The starting design was an antibody Fv set against a bacterial RelE/ParE family toxin from a type II toxin-antitoxin system. Every structure and binding outcome described here was predicted by a model rather than measured.

Target: MHELIFTPQADADLREIENNPSQRNILKAVRKCLGLLETNLRHPSLETHEFRSLKGLNGEKVYEAYVQQKTPGAYRVFWYYGPERGMITIVAITPHP

Starting design: VH: QVQLQESGPGLVKPSETLSLTCTVSGFSLTRYALHWVRQAPGKGLEWLGVIAYGGLINYNTPFTSRLTISVDTSKNQFSLKLSSVTAADTAVYYCARASSSAIAHWGQGTLVTVSS VL: EIVLTQSPDFQSVTPKEKVTITCRASQSVGSSLHWYQQKPDQSPKLLIKHANELESGIPSRFSGSGSGTDFTLTINSLEAEDAATYYCQQTYEGPLTFGQGTKLEIK

Here is the predicted structure of the unmutated complex.
Amino acid sequence: MHELIFTPQADADLREIENNPSQRNILKAVRKCLGLLETNLRHPSLETHEFRSLKGLNGEKVYEAYVQQKTPGAYRVFWYYGPERGMITIVAITPHP
Amino acid sequence: QVQLQESGPGLVKPSETLSLTCTVSGFSLTRYALHWVRQAPGKGLEWLGVIAYGGLINYNTPFTSRLTISVDTSKNQFSLKLSSVTAADTAVYYCARASSSAIAHWGQGTLVTVSS
Amino acid sequence: EIVLTQSPDFQSVTPKEKVTITCRASQSVGSSLHWYQQKPDQSPKLLIKHANELESGIPSRFSGSGSGTDFTLTINSLEAEDAATYYCQQTYEGPLTFGQGTKLEIK
């Protein structure tokens, strides 16, 4: 299990999804992805892998987790371990770049 | 200041539903994993379940058919319902909040006795 | 399910002595193991998180070590107030589990 820390960018990304009534299904899938990151980071549905073109503020490896399918333009959650043990920082919540 | 406080009936009849509420303050109820833990008299700690970000819930395996955890953000409360109770469900019940996955904040606990 | 087995179940100890409590996991939990103290009629209190990180406000006589399957809580100079039951807990994998507890008494 991990505690989730949100960057200002990740908070803004989530708020944009929350404020769009046509994205209710995406919002539900994003929230489930975040809950799995918090409770079971190794859950197979996350399909977690390193995203090598990004680093955290202190050079941390950035990982990509998959948000549920069934929607076009599938979303990803980008995160890194830290700032402390037992924490992960959510960097962005965006459609696949 | 982080605070959690359990409330509910101290006595429940067998076969009925045990219902407890945890009232929280000093933090956003939706931003932290929230746990229920119990302890039978003279026994060890038993993890019951967690409600995590976005309302994701995980129950301990023996309780999956009887346990319901829910949240009411407007009241700063999260709740436990345990159906079909027996004397084996007599315990002190704790609500708790994790920090960095460790359970850093505990309520005072409330004793629930299952007796006819 | 990950079973945590503590040793000993009970220990009677003299003040100022070093006390060692062990916790063995049935499979690796990495560093996701935490230690709690519980005094009679009180809530558990977090002592050590992530195997070896001392929680804020906990006396420095408490320390933790280990990783994987074998973990140790150490009290370097026991004080009378340390009479309590001690639990390890893993948060590596659900369901979350506690050790059975170790009760310390003062001689």

Binder residues carry H: for the heavy chain or L: for the light chain, and residues without a prefix belong to the target. Numbering runs sequentially along each chain.

On the heavy side, H:Y53 nestled among target L4, F6, R31 and L34, while H:R31 formed a salt bridge with D11 and H:S100 made a backbone hydrogen bond to E3. The light chain met the target's N-terminal M1, laid L:Y92 against R42, and gathered its CDR-L2 loop around R85. Each new design was built from, and compared with, the best one so far, called the parent sequence.

## Design 1: H:G54Y

The change H:G54Y, in CDR-H2, scored far below the parent sequence and was dropped. The glycine had only grazed target R31, and with tyrosine there the model could not place the antibody reliably. The loop may have needed glycine's small size or its backbone freedom.

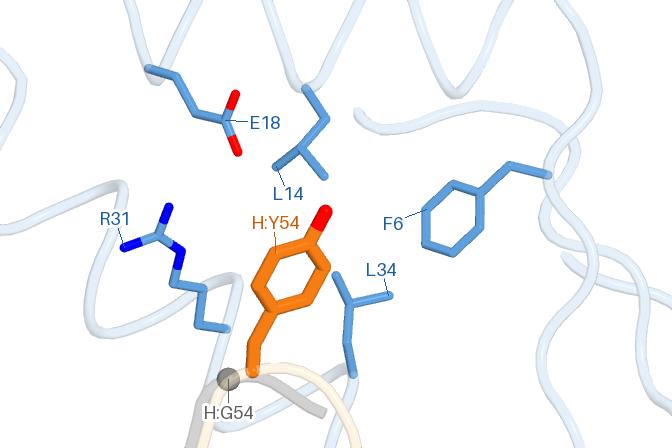
H:G54Y near target F6, L14, E18, R31 and L34, with the old residue in gray, the new one in orange and the target's residues in blue. These views use one predicted model apiece and draw its polar contacts as dashes; some don't hold up in repeat predictions, and the text doesn't count them.

## Design 2: L:S31D/L:N52D/L:Y92D

Putting an aspartate in each light-chain CDR, L:S31D/L:N52D/L:Y92D ranked higher and became the parent sequence. L:S31 had hardly reached target R85 and L:N52 had hydrogen-bonded to it; as aspartates, both formed salt bridges with it. L:D92 kept the backbone hydrogen bond to R42 and replaced the tyrosine's packing with a salt bridge.

Matching these arginines with negative charge probably explained the gain, even though L:E53 now sat near the like-charged E84. No single change could be given the credit.

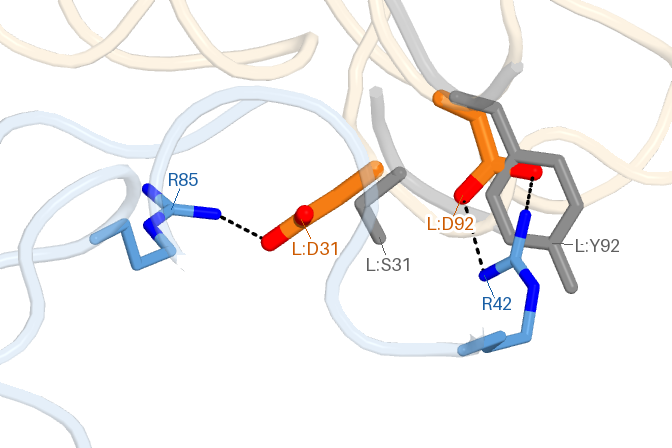
L:Y92D and L:S31D with target R42 and R85.

## Design 3: H:A98S

H:A98S, in CDR-H3, was expected to hurt badly and was not kept. The alanine had no steady contact with the target, the serine just brushed E3, and H:A52 lost its packing against E38. These small shifts did not account for so large a drop.

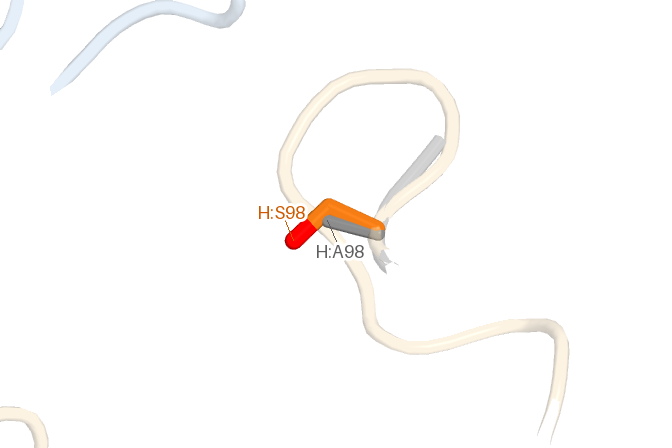
H:A98S, with the old binder laid onto the new pose and no target residue close enough to draw.

## Design 4: H:A33K

With H:A33K in CDR-H1, the design ranked far lower, so the parent sequence stood. The alanine had been in light contact with target M1 and E38, and the lysine version had no dependable pose. A nearby glutamate might seem a natural partner for lysine, but there was probably too little room for the long side chain.

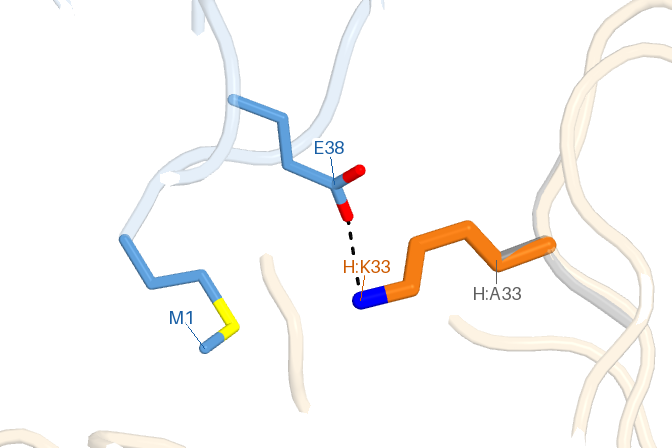
H:A33K beside target M1 and E38, with the old binder laid onto the new pose.

## Design 5: L:S32Y

L:S32Y, in CDR-L1, scored above the parent sequence and was carried forward. Where serine had made no lasting contact, tyrosine both packed against target histidine H2 and hydrogen-bonded to it. Nearby, H:S101 traded its packing on M1 for a hydrogen bond to that residue's backbone. The larger side chain seemed to span a gap to the target's N-terminus that serine could not.

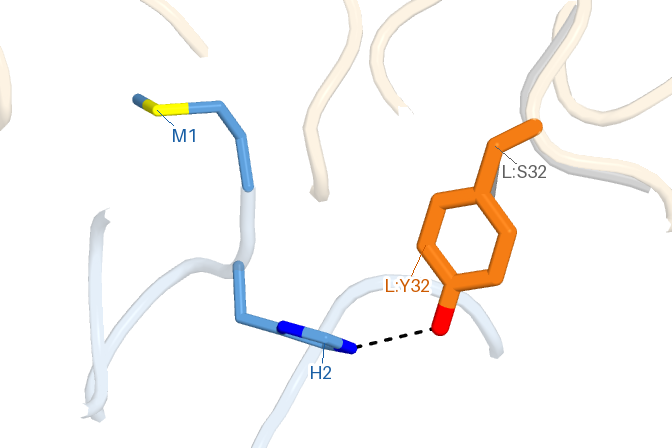
L:S32Y with target M1 and H2.

## Design 6: H:A98S

Tried on the updated parent sequence, H:A98S ranked far lower and was discarded. The alanine still had no steady contact, and this time the serine skimmed target M1. H:Y32 lost its packing on E3, H:Y53 its backbone hydrogen bond to E38, and H:S100 its packing on G86. H:R31 picked up L14 and a salt bridge with E18, but also came near the positive R15.

Since the drop occurred in both backgrounds, a hydroxyl here may have disturbed how the loops were seated.

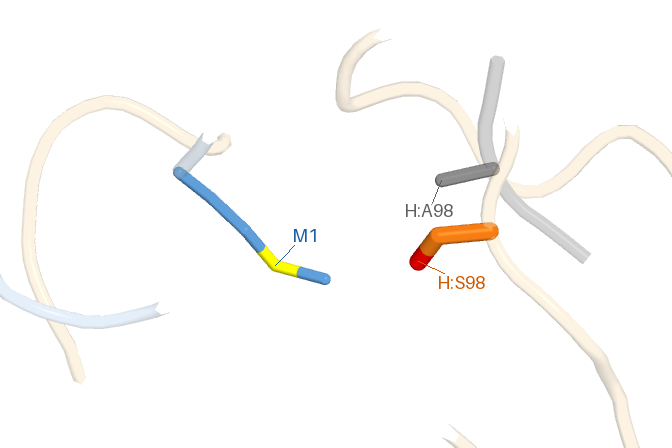
H:A98S near target M1.

## Design 7: H:Y53L

The CDR-H2 change H:Y53L scored far below the parent sequence, and tyrosine stayed. Its ring had touched target L4, F6, R31 and L34, whereas leucine reached only L34. The backbone hydrogen bond to E38 survived, which pointed to lost packing as the cause. Being hydrophobic was apparently not enough for a patch suited to a broad, flat ring.

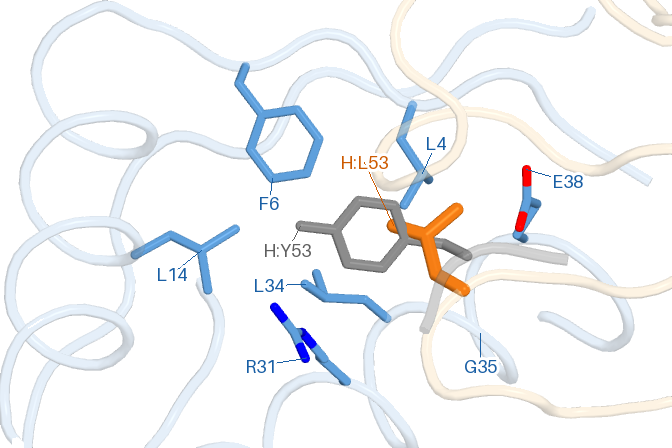
H:Y53L among target L4, F6, L14, R31, L34, G35 and E38.

## Design 8: H:S99I/H:S100F/L:D52K

Together, H:S99I/H:S100F/L:D52K were expected to hurt severely, and none was kept. In the parent sequence, H:S99 lay at the edge of target E3, while H:S100 bonded to E3 through its backbone and rested on G86 and M87. The new design adopted a different pose, with H:I99 on P97 and H:F100 against F78 and the stretch from T94 to P97. L:K52 lost the salt bridge to R85 and found no steady partner.

Either a bulkier CDR-H3 or a positive charge facing R85 could have dislodged the original pose.

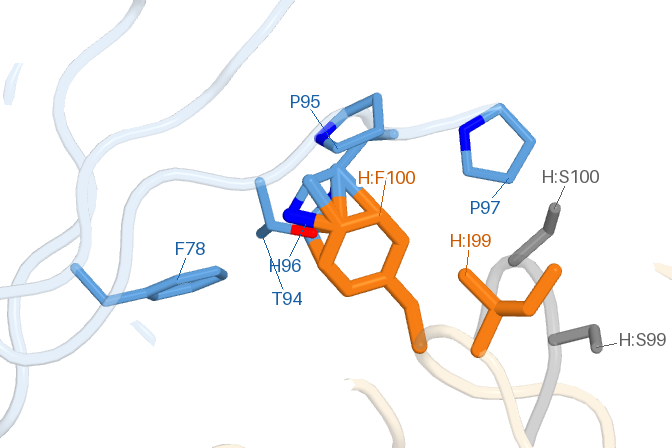
H:S100F and H:S99I with target F78, T94, P95, H96 and P97, the old binder laid onto the new pose.

## Design 9: H:I57T

H:I57T, in CDR-H2, ranked higher and joined the parent sequence. Neither isoleucine nor threonine made steady contact with the target, although H:A52, in the same loop, regained its packing on E38. An indirect effect on loop shape was possible, but the contacts gave no firm explanation.

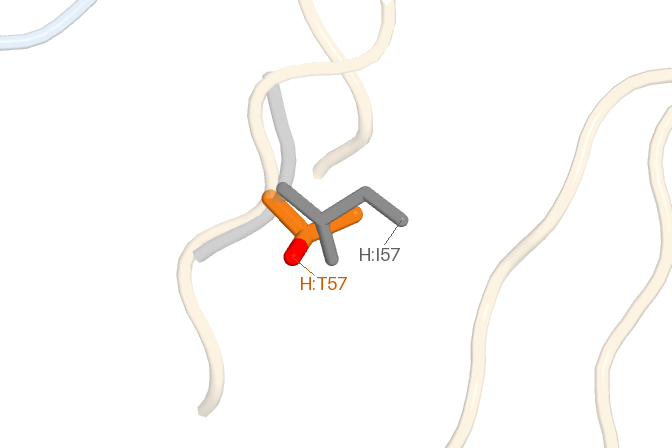
H:I57T, with no target residue near enough to draw.

## Design 10: L:E93R

Reversing a charge in CDR-L3, L:E93R scored about level with the parent sequence and was not adopted. The glutamate had made only glancing contact with target R42, and the arginine brought a like charge close to it. This position seemed too peripheral for its charge to matter much.

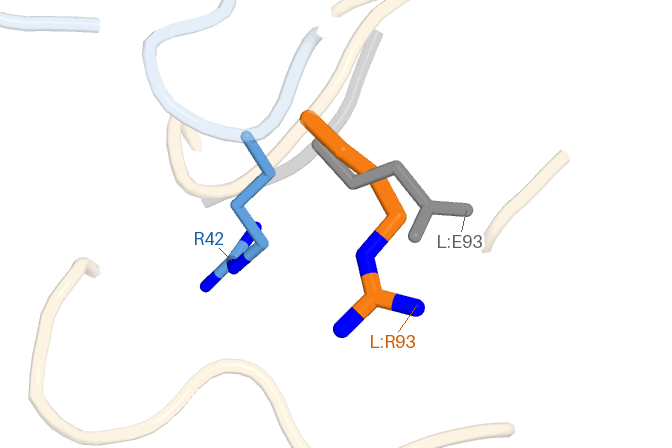
L:E93R beside target R42.

## Design 11: H:R31Y/H:Y32L/H:S100A

The combination H:R31Y/H:Y32L/H:S100A ranked lower and was set aside. H:Y31 kept the packing on target F6 and added L14, but gave up the salt bridge with D11. H:L32 no longer lay against E3, while H:A100 preserved the serine's contacts. Elsewhere, H:A33 lost its backbone hydrogen bond to E38, and H:H35 and H:V50 gained packing on M1. The lost contacts clustered in CDR-H1, though the effects of the changes could not be separated.

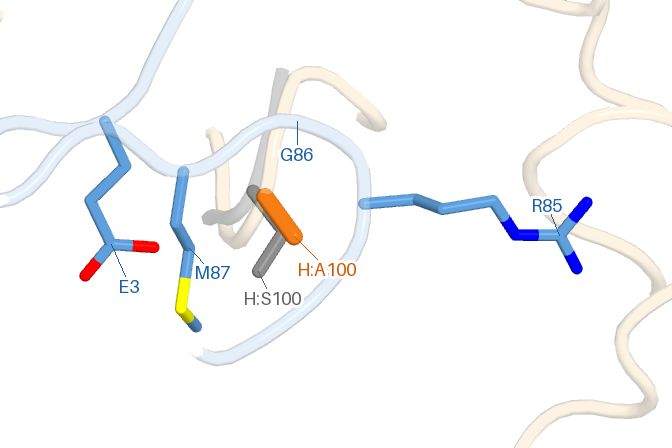
H:S100A with target E3, R85, G86 and M87.

## Design 12: H:Y53I/L:D52W/L:D92E

H:Y53I/L:D52W/L:D92E scored far below the parent sequence, which remained in place. H:I53 touched target L4, L34 and E38 but missed F6 and R31. L:W52 lay against R85 without the aspartate's salt bridge, and L:E92 kept the salt bridge to R42 but lost the backbone hydrogen bond. The result fitted a preference for a ring at H:53, although any of the changes might have contributed.

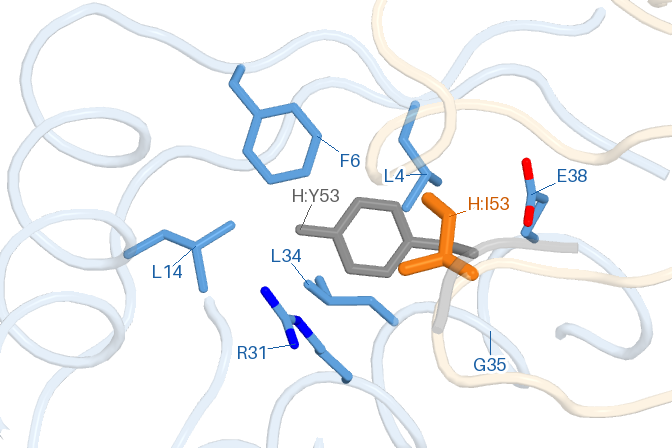
H:Y53I among target L4, F6, L14, R31, L34, G35 and E38.

## Design 13: H:S101F/L:Y32E/L:E53F

The design carrying H:S101F/L:Y32E/L:E53F ranked far lower and went no further. It replaced the serine that bonded to the backbone of target M1, the tyrosine that held H2, and the glutamate that paired with R85. No trustworthy pose emerged, so the new side chains' contacts could not be read. Disturbing the N-terminus and R85 contacts at once may have been too much.

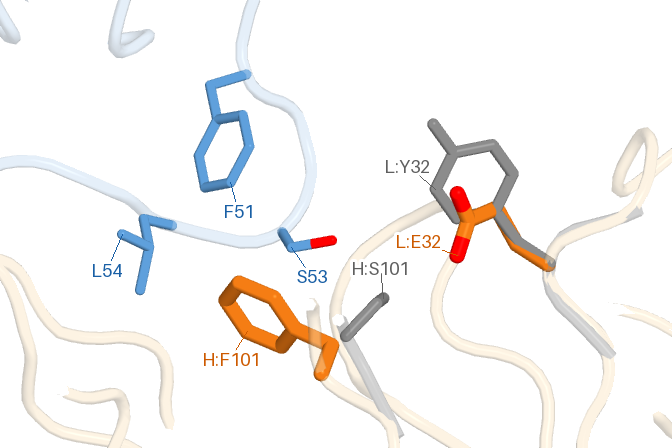
H:S101F and L:Y32E with target F51, S53 and L54, the old binder laid onto the new pose.

## Design 14: L:D31F

L:D31F was expected to make little difference, and the aspartate was retained. Phenylalanine exchanged the salt bridge with target R85 for packing against it. L:E53 also gained packing there, while L:H50 lost its hydrogen bond to the R85 backbone. Aromatic rings can lie favorably against arginine, which may have offset the lost charge pair.

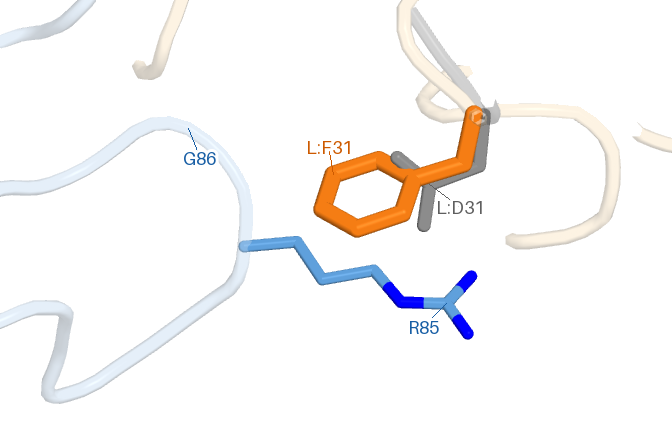
L:D31F with target R85 and G86.

## Design 15: H:Y53F

H:Y53F ranked about the same as the parent sequence and did not replace it. Phenylalanine kept the packing on target L4, F6, R31 and L34 and the backbone hydrogen bond to E38, and it also reached L14. Set beside the leucine result, this suggested that the ring mattered and the hydroxyl was dispensable.

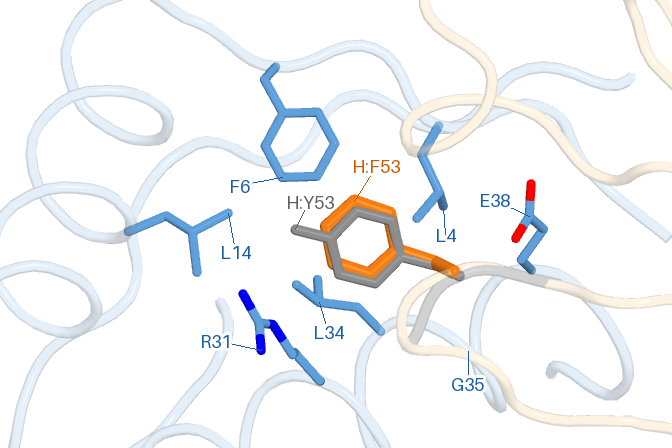
H:Y53F among target L4, F6, L14, R31, L34, G35 and E38.

## Design 16: H:A52H

With H:A52H in CDR-H2, the design scored far below the parent sequence and was rejected. The alanine's methyl group had rested against target E38, and with histidine the model found no convincing placement. The ring was probably too large for such a close approach to the helix.

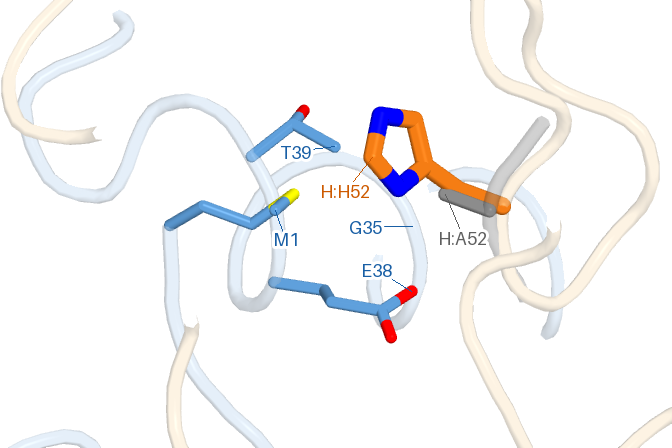
H:A52H near target M1, G35, E38 and T39.

## The resulting antibody

The best overall was design 9, which carried L:S31D/L:N52D/L:Y92D, L:S32Y and H:I57T. It ranked far higher than the start, and its interface was predicted with confidence.

Final design: VH: QVQLQESGPGLVKPSETLSLTCTVSGFSLTRYALHWVRQAPGKGLEWLGVIAYGGLTNYNTPFTSRLTISVDTSKNQFSLKLSSVTAADTAVYYCARASSSAIAHWGQGTLVTVSS VL: EIVLTQSPDFQSVTPKEKVTITCRASQSVGDYLHWYQQKPDQSPKLLIKHADELESGIPSRFSGSGSGTDFTLTINSLEAEDAATYYCQQTDEGPLTFGQGTKLEIK

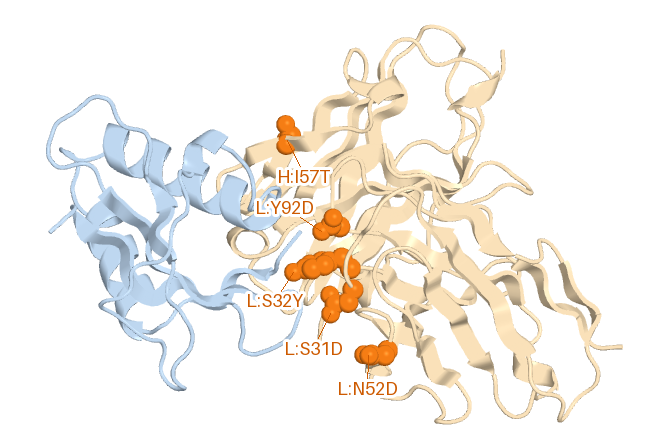
The whole final complex, with the target in pale blue, the binder in pale orange and the side chains that differ from the start as orange spheres.

The predictions favored an aromatic ring at H:53, either tyrosine or phenylalanine, to cover target L4, F6, R31 and L34, and a tyrosine at L:32 to reach H2. They also favored aspartates at L:31, L:52 and L:92 as a group, facing R85 and R42, though phenylalanine served about as well at L:31. Threonine was preferred to isoleucine at H:57 for unclear reasons. The best design also kept H:R31 paired with D11, and small residues at H:100 and H:101 close to E3 and M1.

The main things to avoid were bulky side chains at H:33, H:52 and H:54, where the antibody ran close to the target's helix, along with serine at H:98 and loss of the ring at H:53. Designs that enlarged CDR-H3 while removing an acidic partner of R85 were also expected to hurt badly.